The starting design is a 115-residue nanobody (VHH) directed at a DUF1573 domain-containing protein from Dyadobacter; the target sequence may represent a single domain.

Target: MKTNRIIFVITTLIIALGSCKQNDITKDSPMITVISPERNQDLKDITAFNVEAIIEPKNASVIRYYIRILDSEKRPVFEKKVDCNCIGEKRVNVKQAIEYDVNQSTDLLLRLSATLDDRTIIEEEVPFKMIDTHI

Starting design: QVQLVESGGALVQPGGSLRLSCAASGFSSSTAIRRWYRQAPGKEREWVAGMHKNGGRTSYEDSVKGRFTISRDDARNTVYLQMNSLKPEDTAVYYCNVFYGELYWGQGTQVTVSS

Modelled complex:
Amino acid sequence: MKTNRIIFVITTLIIALGSCKQNDITKDSPMITVISPERNQDLKDITAFNVEAIIEPKNASVIRYYIRILDSEKRPVFEKKVDCNCIGEKRVNVKQAIEYDVNQSTDLLLRLSATLDDRTIIEEEVPFKMIDTHI
Amino acid sequence: QVQLVESGGALVQPGGSLRLSCAASGFSSSTAIRRWYRQAPGKEREWVAGMHKNGGRTSYEDSVKGRFTISRDDARNTVYLQMNSLKPEDTAVYYCNVFYGELYWGQGTQVTVSS
Repeated sequence: MKTNRIIFVITTLIIALGSCKQNDITKDSPMITVISPERNQDLKDITAFNVEAIIEPKNASVIRYYIRILDSEKRPVFEKKVDCNCIGEKRVNVKQAIEYDVNQSTDLLLRLSATLDDRTIIEEEVPFKMIDTHI
Repeated sequence: QVQLVESGGALVQPGGSLRLSCAASGFSSSTAIRRWYRQAPGKEREWVAGMHKNGGRTSYEDSVKGRFTISRDDARNTVYLQMNSLKPEDTAVYYCNVFYGELYWGQGTQVTVSS
């Protein structure tokens, strides 16, 4: 499967990742990689689904992260804060089962954000759709 | 604690019928989406049928529409899967499923459709 993942950088810091900077060691930007849902995925409302993601804080530590599912009017239909005892963890795995029954097919936005111990906030957004399986 | 127990799996001939049961305990069934999944040998587990909250609307995977019917008995906290016109392709372990804070699964019941 080929995935055209959006390289997401909340800061404008362009990822020089994968290139060894000359004599100025550029720190890799912290990032969130969302595994599920996939961008623009259709999910059946009759099923529960998992939000799966990896937070890579690089040279910092995650102190908390937020999982939010927003409707088309940006209202949260799901919201969870996780305080993380993740000091020194290079990869923080997120897995959250969610169930959301809809009366009609609904466009949704996953917003996953993390606060790092250097006060940096990083965020990734993934649109997806919840399909009303009643039809 | 949430528990789900499936029963009713058997060996049947093509064209036959079975009714599966999923008895639940540890939660109020009327507020939960109730689901049946199946897993054929060497395949991923797939959703088969579900009963939505509120109003008890039902949904089915395309290959079973018109042949399978999900129903429930809230007094017994049990859901059923009536399977008619069974085909060899329906051979699988059938699982019921509920989300109650997290996902719970039963142990599964084997359905084999073979002559």

Numbering is sequential along each chain and follows no antibody scheme. All structures are computed, and every binding outcome is a prediction from a modeled interface, not a measurement.

Binder Ile33 and Arg35 (CDR1), Trp47 (framework) and His52 (CDR2) gather around target Ile46. Binder Arg35 and Lys53 form salt bridges with target Glu99, CDR2 reaches target Asp101, Thr133 and His134, and CDR3 residues Phe99 and Leu103 rest against target Ala97. Each candidate is compared with the parent sequence, the best design up to that point. Edits always refer to the binder.

Variant Ser29Val/Arg57Asn is predicted to be strongly affinity-lowering. Ser29 in CDR1 has no stable contact in the parent, while Arg57 in CDR2 lies against target His134. The candidate cannot be docked reliably, and that single contact does little to explain so large a loss.

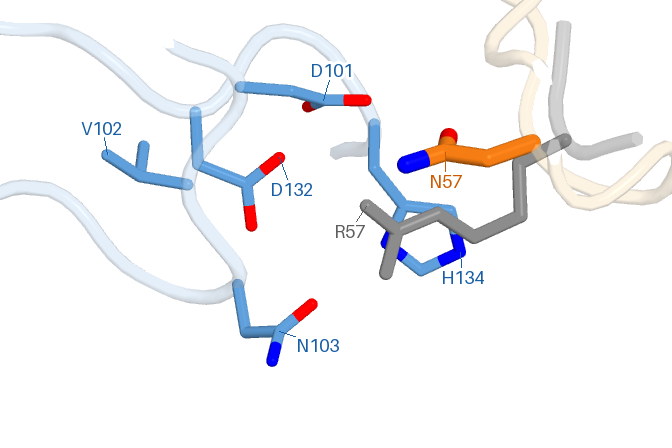
Arg57Asn near target Asp101, Asp132 and His134, with the old side chain gray, the new one orange and target residues blue. Only one of the repeated predictions is pictured each time, with dashes for its possible hydrogen bonds; some don't hold up in repeat predictions, and the text doesn't count them.

The Ser59Asn/Phe99Leu variant shows much poorer predicted binding. Binder Ser59 hydrogen-bonds to target Thr133, and Phe99 covers target Ala97 and Glu99. No dependable pose emerges; the longer asparagine may disturb the hydrogen bonding, but the two edits cannot be separated.

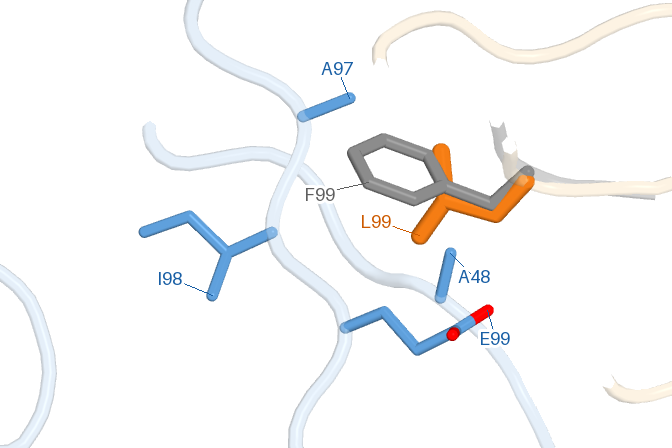
Phe99Leu with target Ala48, Ala97, Ile98 and Glu99.

With Arg34Met/Arg57Asn, binding is expected to increase relative to the parent sequence. Position 34 in CDR1 makes no lasting contact as either residue. Asn57 stays against target His134 and adds a hydrogen bond to its backbone, a natural role for a short amide. However, binder His52 loses its hydrogen bond to target Asp101, Lys53 its salt bridge to Glu99, and Ser59 its bond to the Thr133 backbone, so contacts explain the gain only partly. Since Arg57Asn also appears in the first candidate, its partner edit seems to matter. Both edits are carried forward.

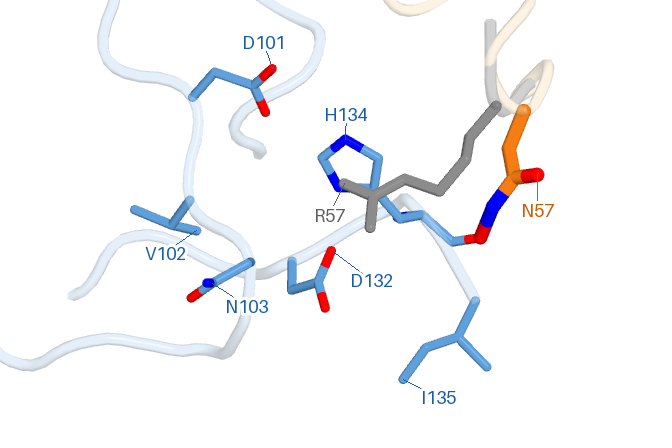
Arg57Asn with target Asp101, His134 and Ile135.

Variant Ile33Asn/His52Phe is classed as sharply affinity-lowering in the model. In the parent, Ile33 contacts target Ile46, Glu99 and Asp101, and His52 hydrogen-bonds to target Thr133 and His134. The candidate's placement is uncertain, plausibly because asparagine offers Ile46 less nonpolar surface and the phenylalanine ring cannot make those bonds.

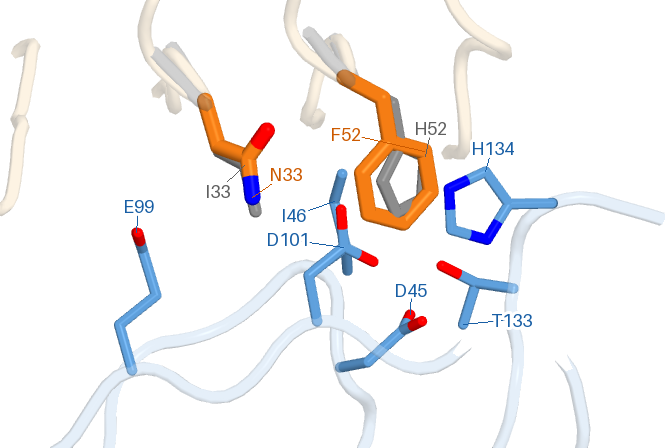
Ile33Asn/His52Phe with target Ile46, Glu99, Asp101, Thr133 and His134.

The His52Glu/Phe99Leu variant shows far weaker computed binding. Glutamate would bring a negative charge near target Asp45 and Asp101, while leucine replaces the ring lying along target Ala97, Ile98 and Glu99. Repulsion is a reasonable suspect, although no credible complex is available to confirm it.

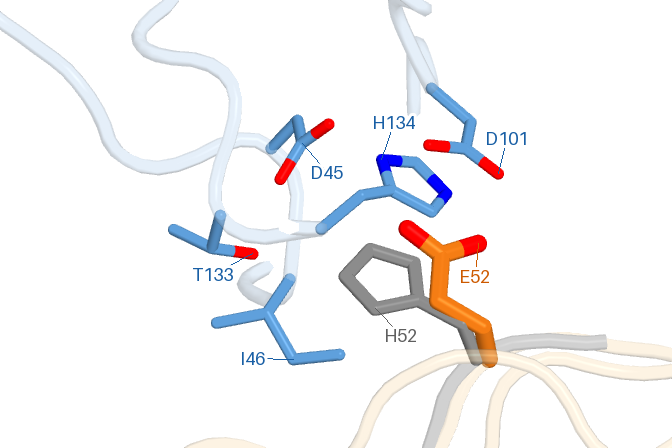
His52Glu with target Asp45, Asp101, Thr133 and His134.

For Thr31Ser/His52Phe, binding is expected to fall well below that of the parent sequence. Thr31 in CDR1 has no persistent target contact, so the loss of the His52 hydrogen bonds is the likelier reason that the candidate finds no clear pose.

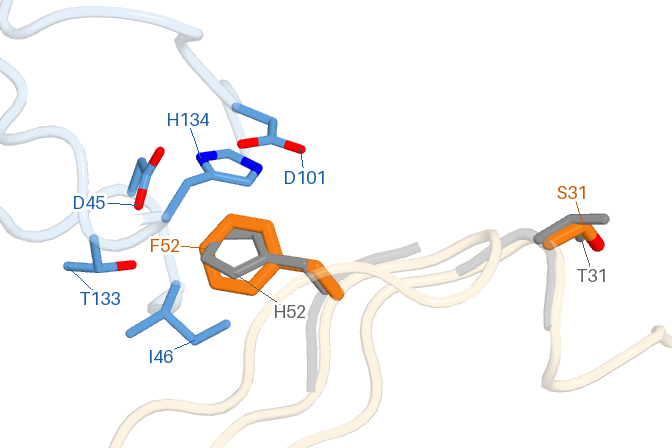
Thr31Ser/His52Phe with target Ile46, Asp101, Thr133 and His134.

Variant Arg35Thr/Phe99Leu is predicted to be markedly affinity-lowering. Binder Arg35 hydrogen-bonds to the backbone of target Ile46, lies along Ile46, Thr47 and Ala48, and pairs with Glu99. Threonine has neither the reach nor the charge for this, which may explain the unresolved pose, though the CDR3 edit could contribute.

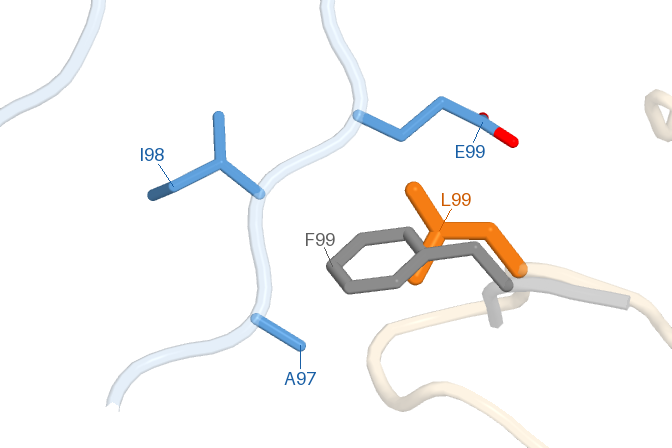
Phe99Leu with target Ala97, Ile98 and Glu99.

The Ile33Arg/Leu103Trp variant shows greatly reduced predicted binding. Both edits enlarge aliphatic side chains already touching the target, Ile33 at Ile46 and Leu103 at Ala97. Arginine might seem suited to target Glu99 and Asp101, but no reliable pose results, perhaps because one or both positions become crowded.

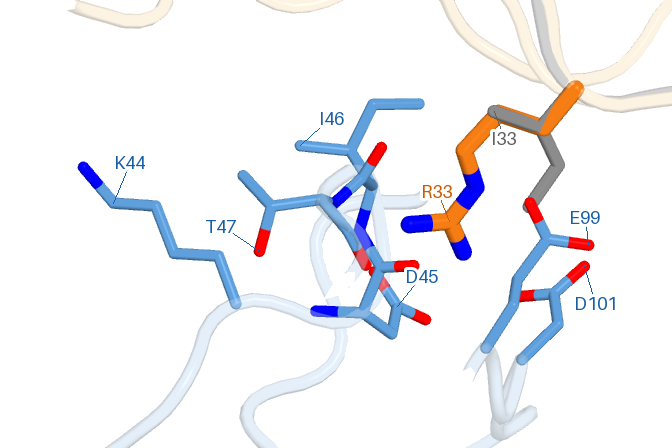
Ile33Arg with target Ile46, Glu99 and Asp101.

Once Arg35Tyr/Gly50Ser is introduced, binding is expected to drop steeply. Tyrosine cannot replace the salt bridge to target Glu99, and serine adds a side chain where Gly50 in CDR2 only grazes target Ile46. Either could account for the lack of a trustworthy pose.

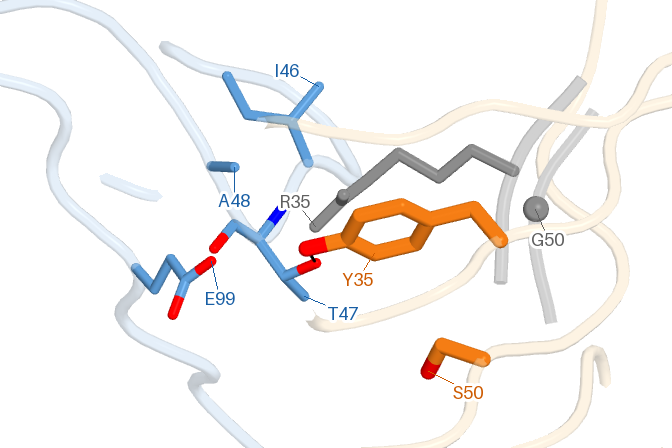
Arg35Tyr/Gly50Ser with target Ile46, Thr47, Ala48 and Glu99.

Variant His52Trp/Leu103Ile is computed to be strongly affinity-lowering, and its docking is uncertain. Tryptophan can donate a hydrogen bond, but its rigid bulk may not fit where histidine sits against target Ile46 and His134. Isoleucine also reshapes the contact with target Ala97.

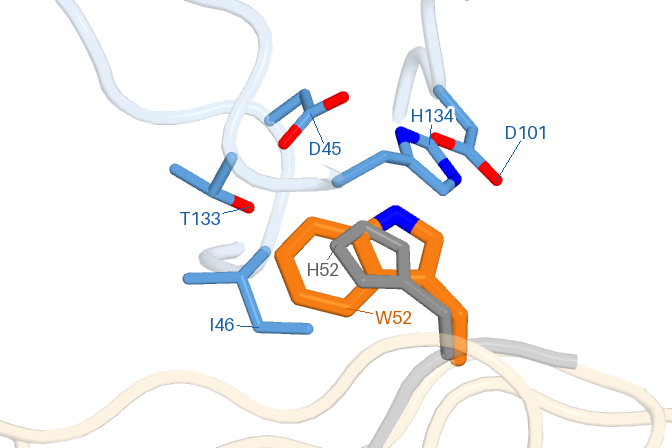
His52Trp with target Ile46, Asp101, Thr133 and His134.

The Thr31Pro/His52Phe variant shows much poorer modeled binding, with no settled pose. Proline could distort CDR1 even without touching the target. Still, His52Phe has now fared badly with three different partners, suggesting that a purely nonpolar ring does not suit the site beside target Thr133 and His134.

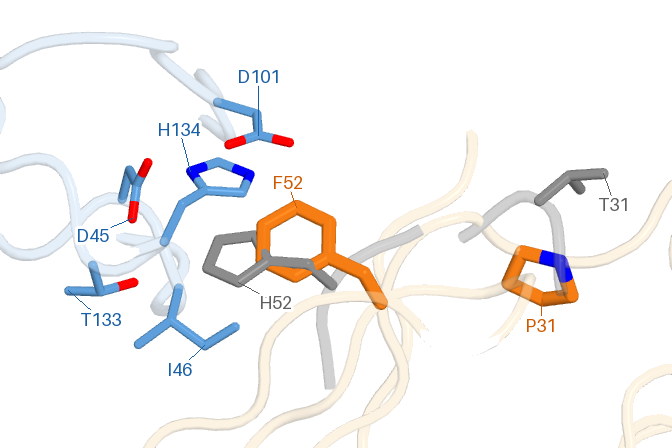
Thr31Pro/His52Phe with target Ile46, Asp101, Thr133 and His134.

With Ser59Thr/Phe99Tyr, binding is expected to decrease substantially. Ser59 touches target Ile46 in this parent, and Phe99 lies along target Ala97 to Glu99. The edits add only a methyl and a hydroxyl, yet no convincing pose remains. Space may be tight, but the contacts give no firm explanation.

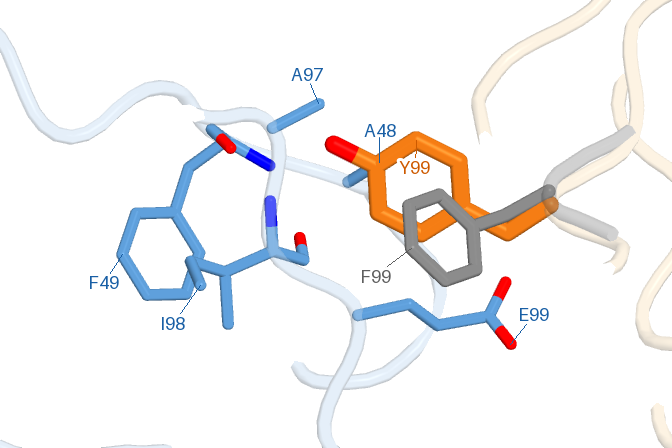
Phe99Tyr with target Ala48, Ala97, Ile98 and Glu99.

Variant Ser29Val/Phe99Leu is predicted to be affinity-enhancing. Val29, like the serine, makes no stable contact. Leu99 keeps target Ala97, Ile98 and Glu99 and also reaches Ala48, suggesting that a branched aliphatic side chain fits this patch well. Binder His52 regains its hydrogen bond to target Asp101, and Ser59 again bonds to Thr133. The earlier losses with Phe99Leu may therefore reflect its partners, all of which altered polar contacts. Ser29Val also appears in an earlier loss, without Met34, and neither edit can be credited alone. Both join the parent sequence.

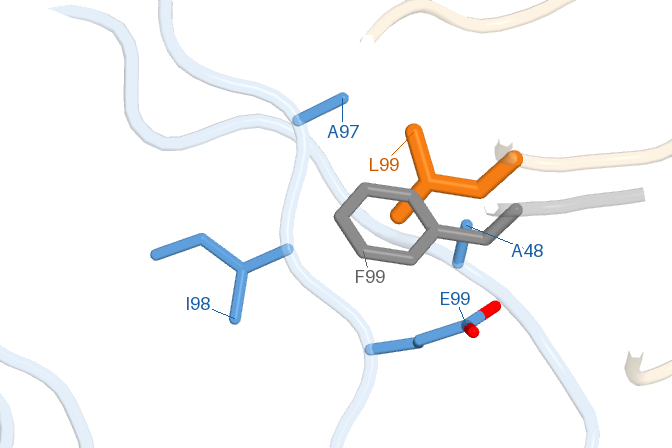
Phe99Leu with target Ala48, Ala97, Ile98 and Glu99.

The His52Arg/Asn57His variant shows better predicted binding. Arg52 keeps the histidine's contact with target Ile46 and its hydrogen bonds to Thr133 and His134, and adds salt bridges to Asp45 and Asp101. A long, flexible cation seems well matched to this acidic pair. His57 hydrogen-bonds to the backbone of target His134, a residue that Asn57 merely rests against in the current parent. Either edit may contribute, and both are retained.

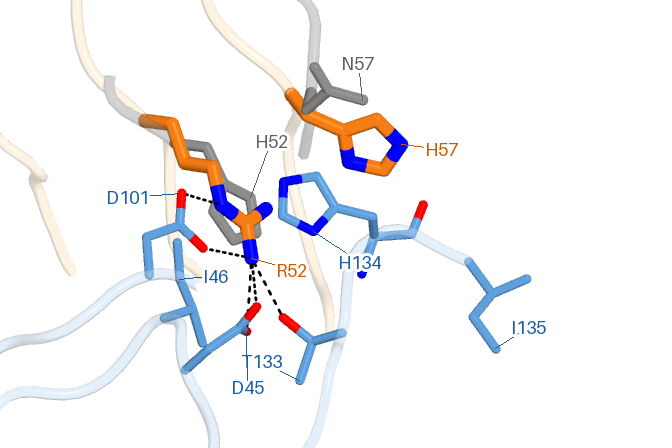
His52Arg/Asn57His with target Asp45, Asp101, Thr133 and His134.

For Arg52Trp/Leu103Val, binding is expected to fall far below that of the parent sequence. Tryptophan cannot form the salt bridges to target Asp45 and Asp101, and the shorter valine may fall short of target Ala97. The model yields no reliable complex, as with the earlier tryptophan at position 52.

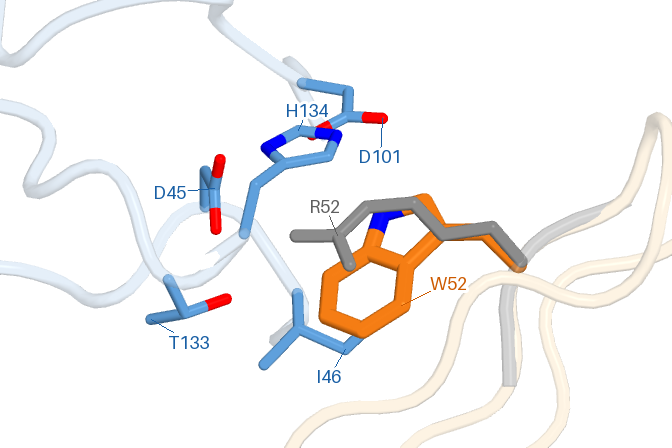
Arg52Trp with target Asp45, Asp101, Thr133 and His134.

Variant Gly50Ser/Leu99Phe is predicted to be sharply affinity-lowering, and its position on the target is unresolved. Restoring phenylalanine may sacrifice the contact with target Ala48, but earlier parents dock with that residue. Suspicion therefore leans toward serine crowding target Ile46, though neither edit is isolated.

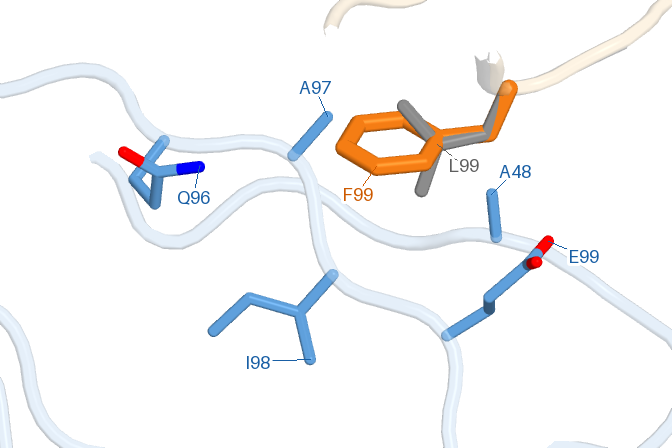
Leu99Phe with target Ala48, Ala97, Ile98 and Glu99.

The best design overall is the His52Arg/Asn57His candidate, which differs from the start by Ser29Val/Arg34Met/His52Arg/Arg57His/Phe99Leu. It is predicted to bind far better than the starting design, with moderate confidence in the modeled interface.

Final design: QVQLVESGGALVQPGGSLRLSCAASGFSVSTAIMRWYRQAPGKEREWVAGMRKNGGHTSYEDSVKGRFTISRDDARNTVYLQMNSLKPEDTAVYYCNVLYGELYWGQGTQVTVSS

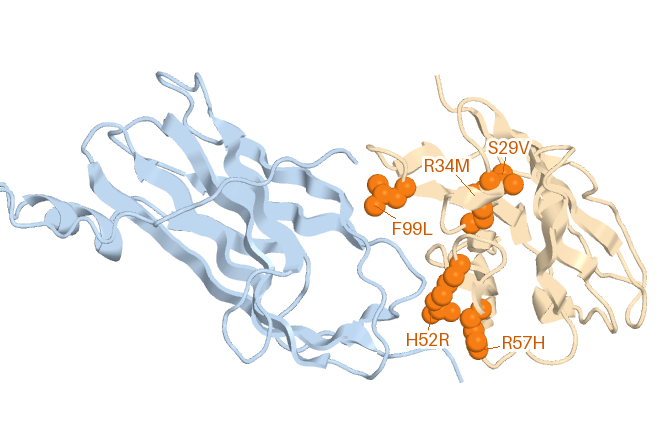
The final complex, with the target pale blue, the binder pale orange and side chains that differ from the start shown as orange spheres.

For this target, the predictions favor nonpolar packing around its Ile46, flanked by positive charges that meet its acidic residues. Binder Ile33 and Trp47 supply the packing, Arg35 pairs with target Glu99 and bonds to the Ile46 backbone, and Arg52 bridges target Asp45 and Asp101. Polar His57 and small Ser59 hydrogen-bond to target His134 and Thr133, respectively. In CDR3, leucine at 99 covers target Ala48 and Ala97 to Glu99, and leucine at 103 meets Ala97. Binder Val29 and Met34 accompany predicted gains without an evident contact role.

The predictions argue against phenylalanine, tryptophan or glutamate at binder position 52, against replacing Ile33, Arg35 or Leu103, and against enlarging Gly50 or Ser59. Because every candidate carries two edits, and some edits appear in both gains and losses, these preferences are inferences that depend on the surrounding sequence.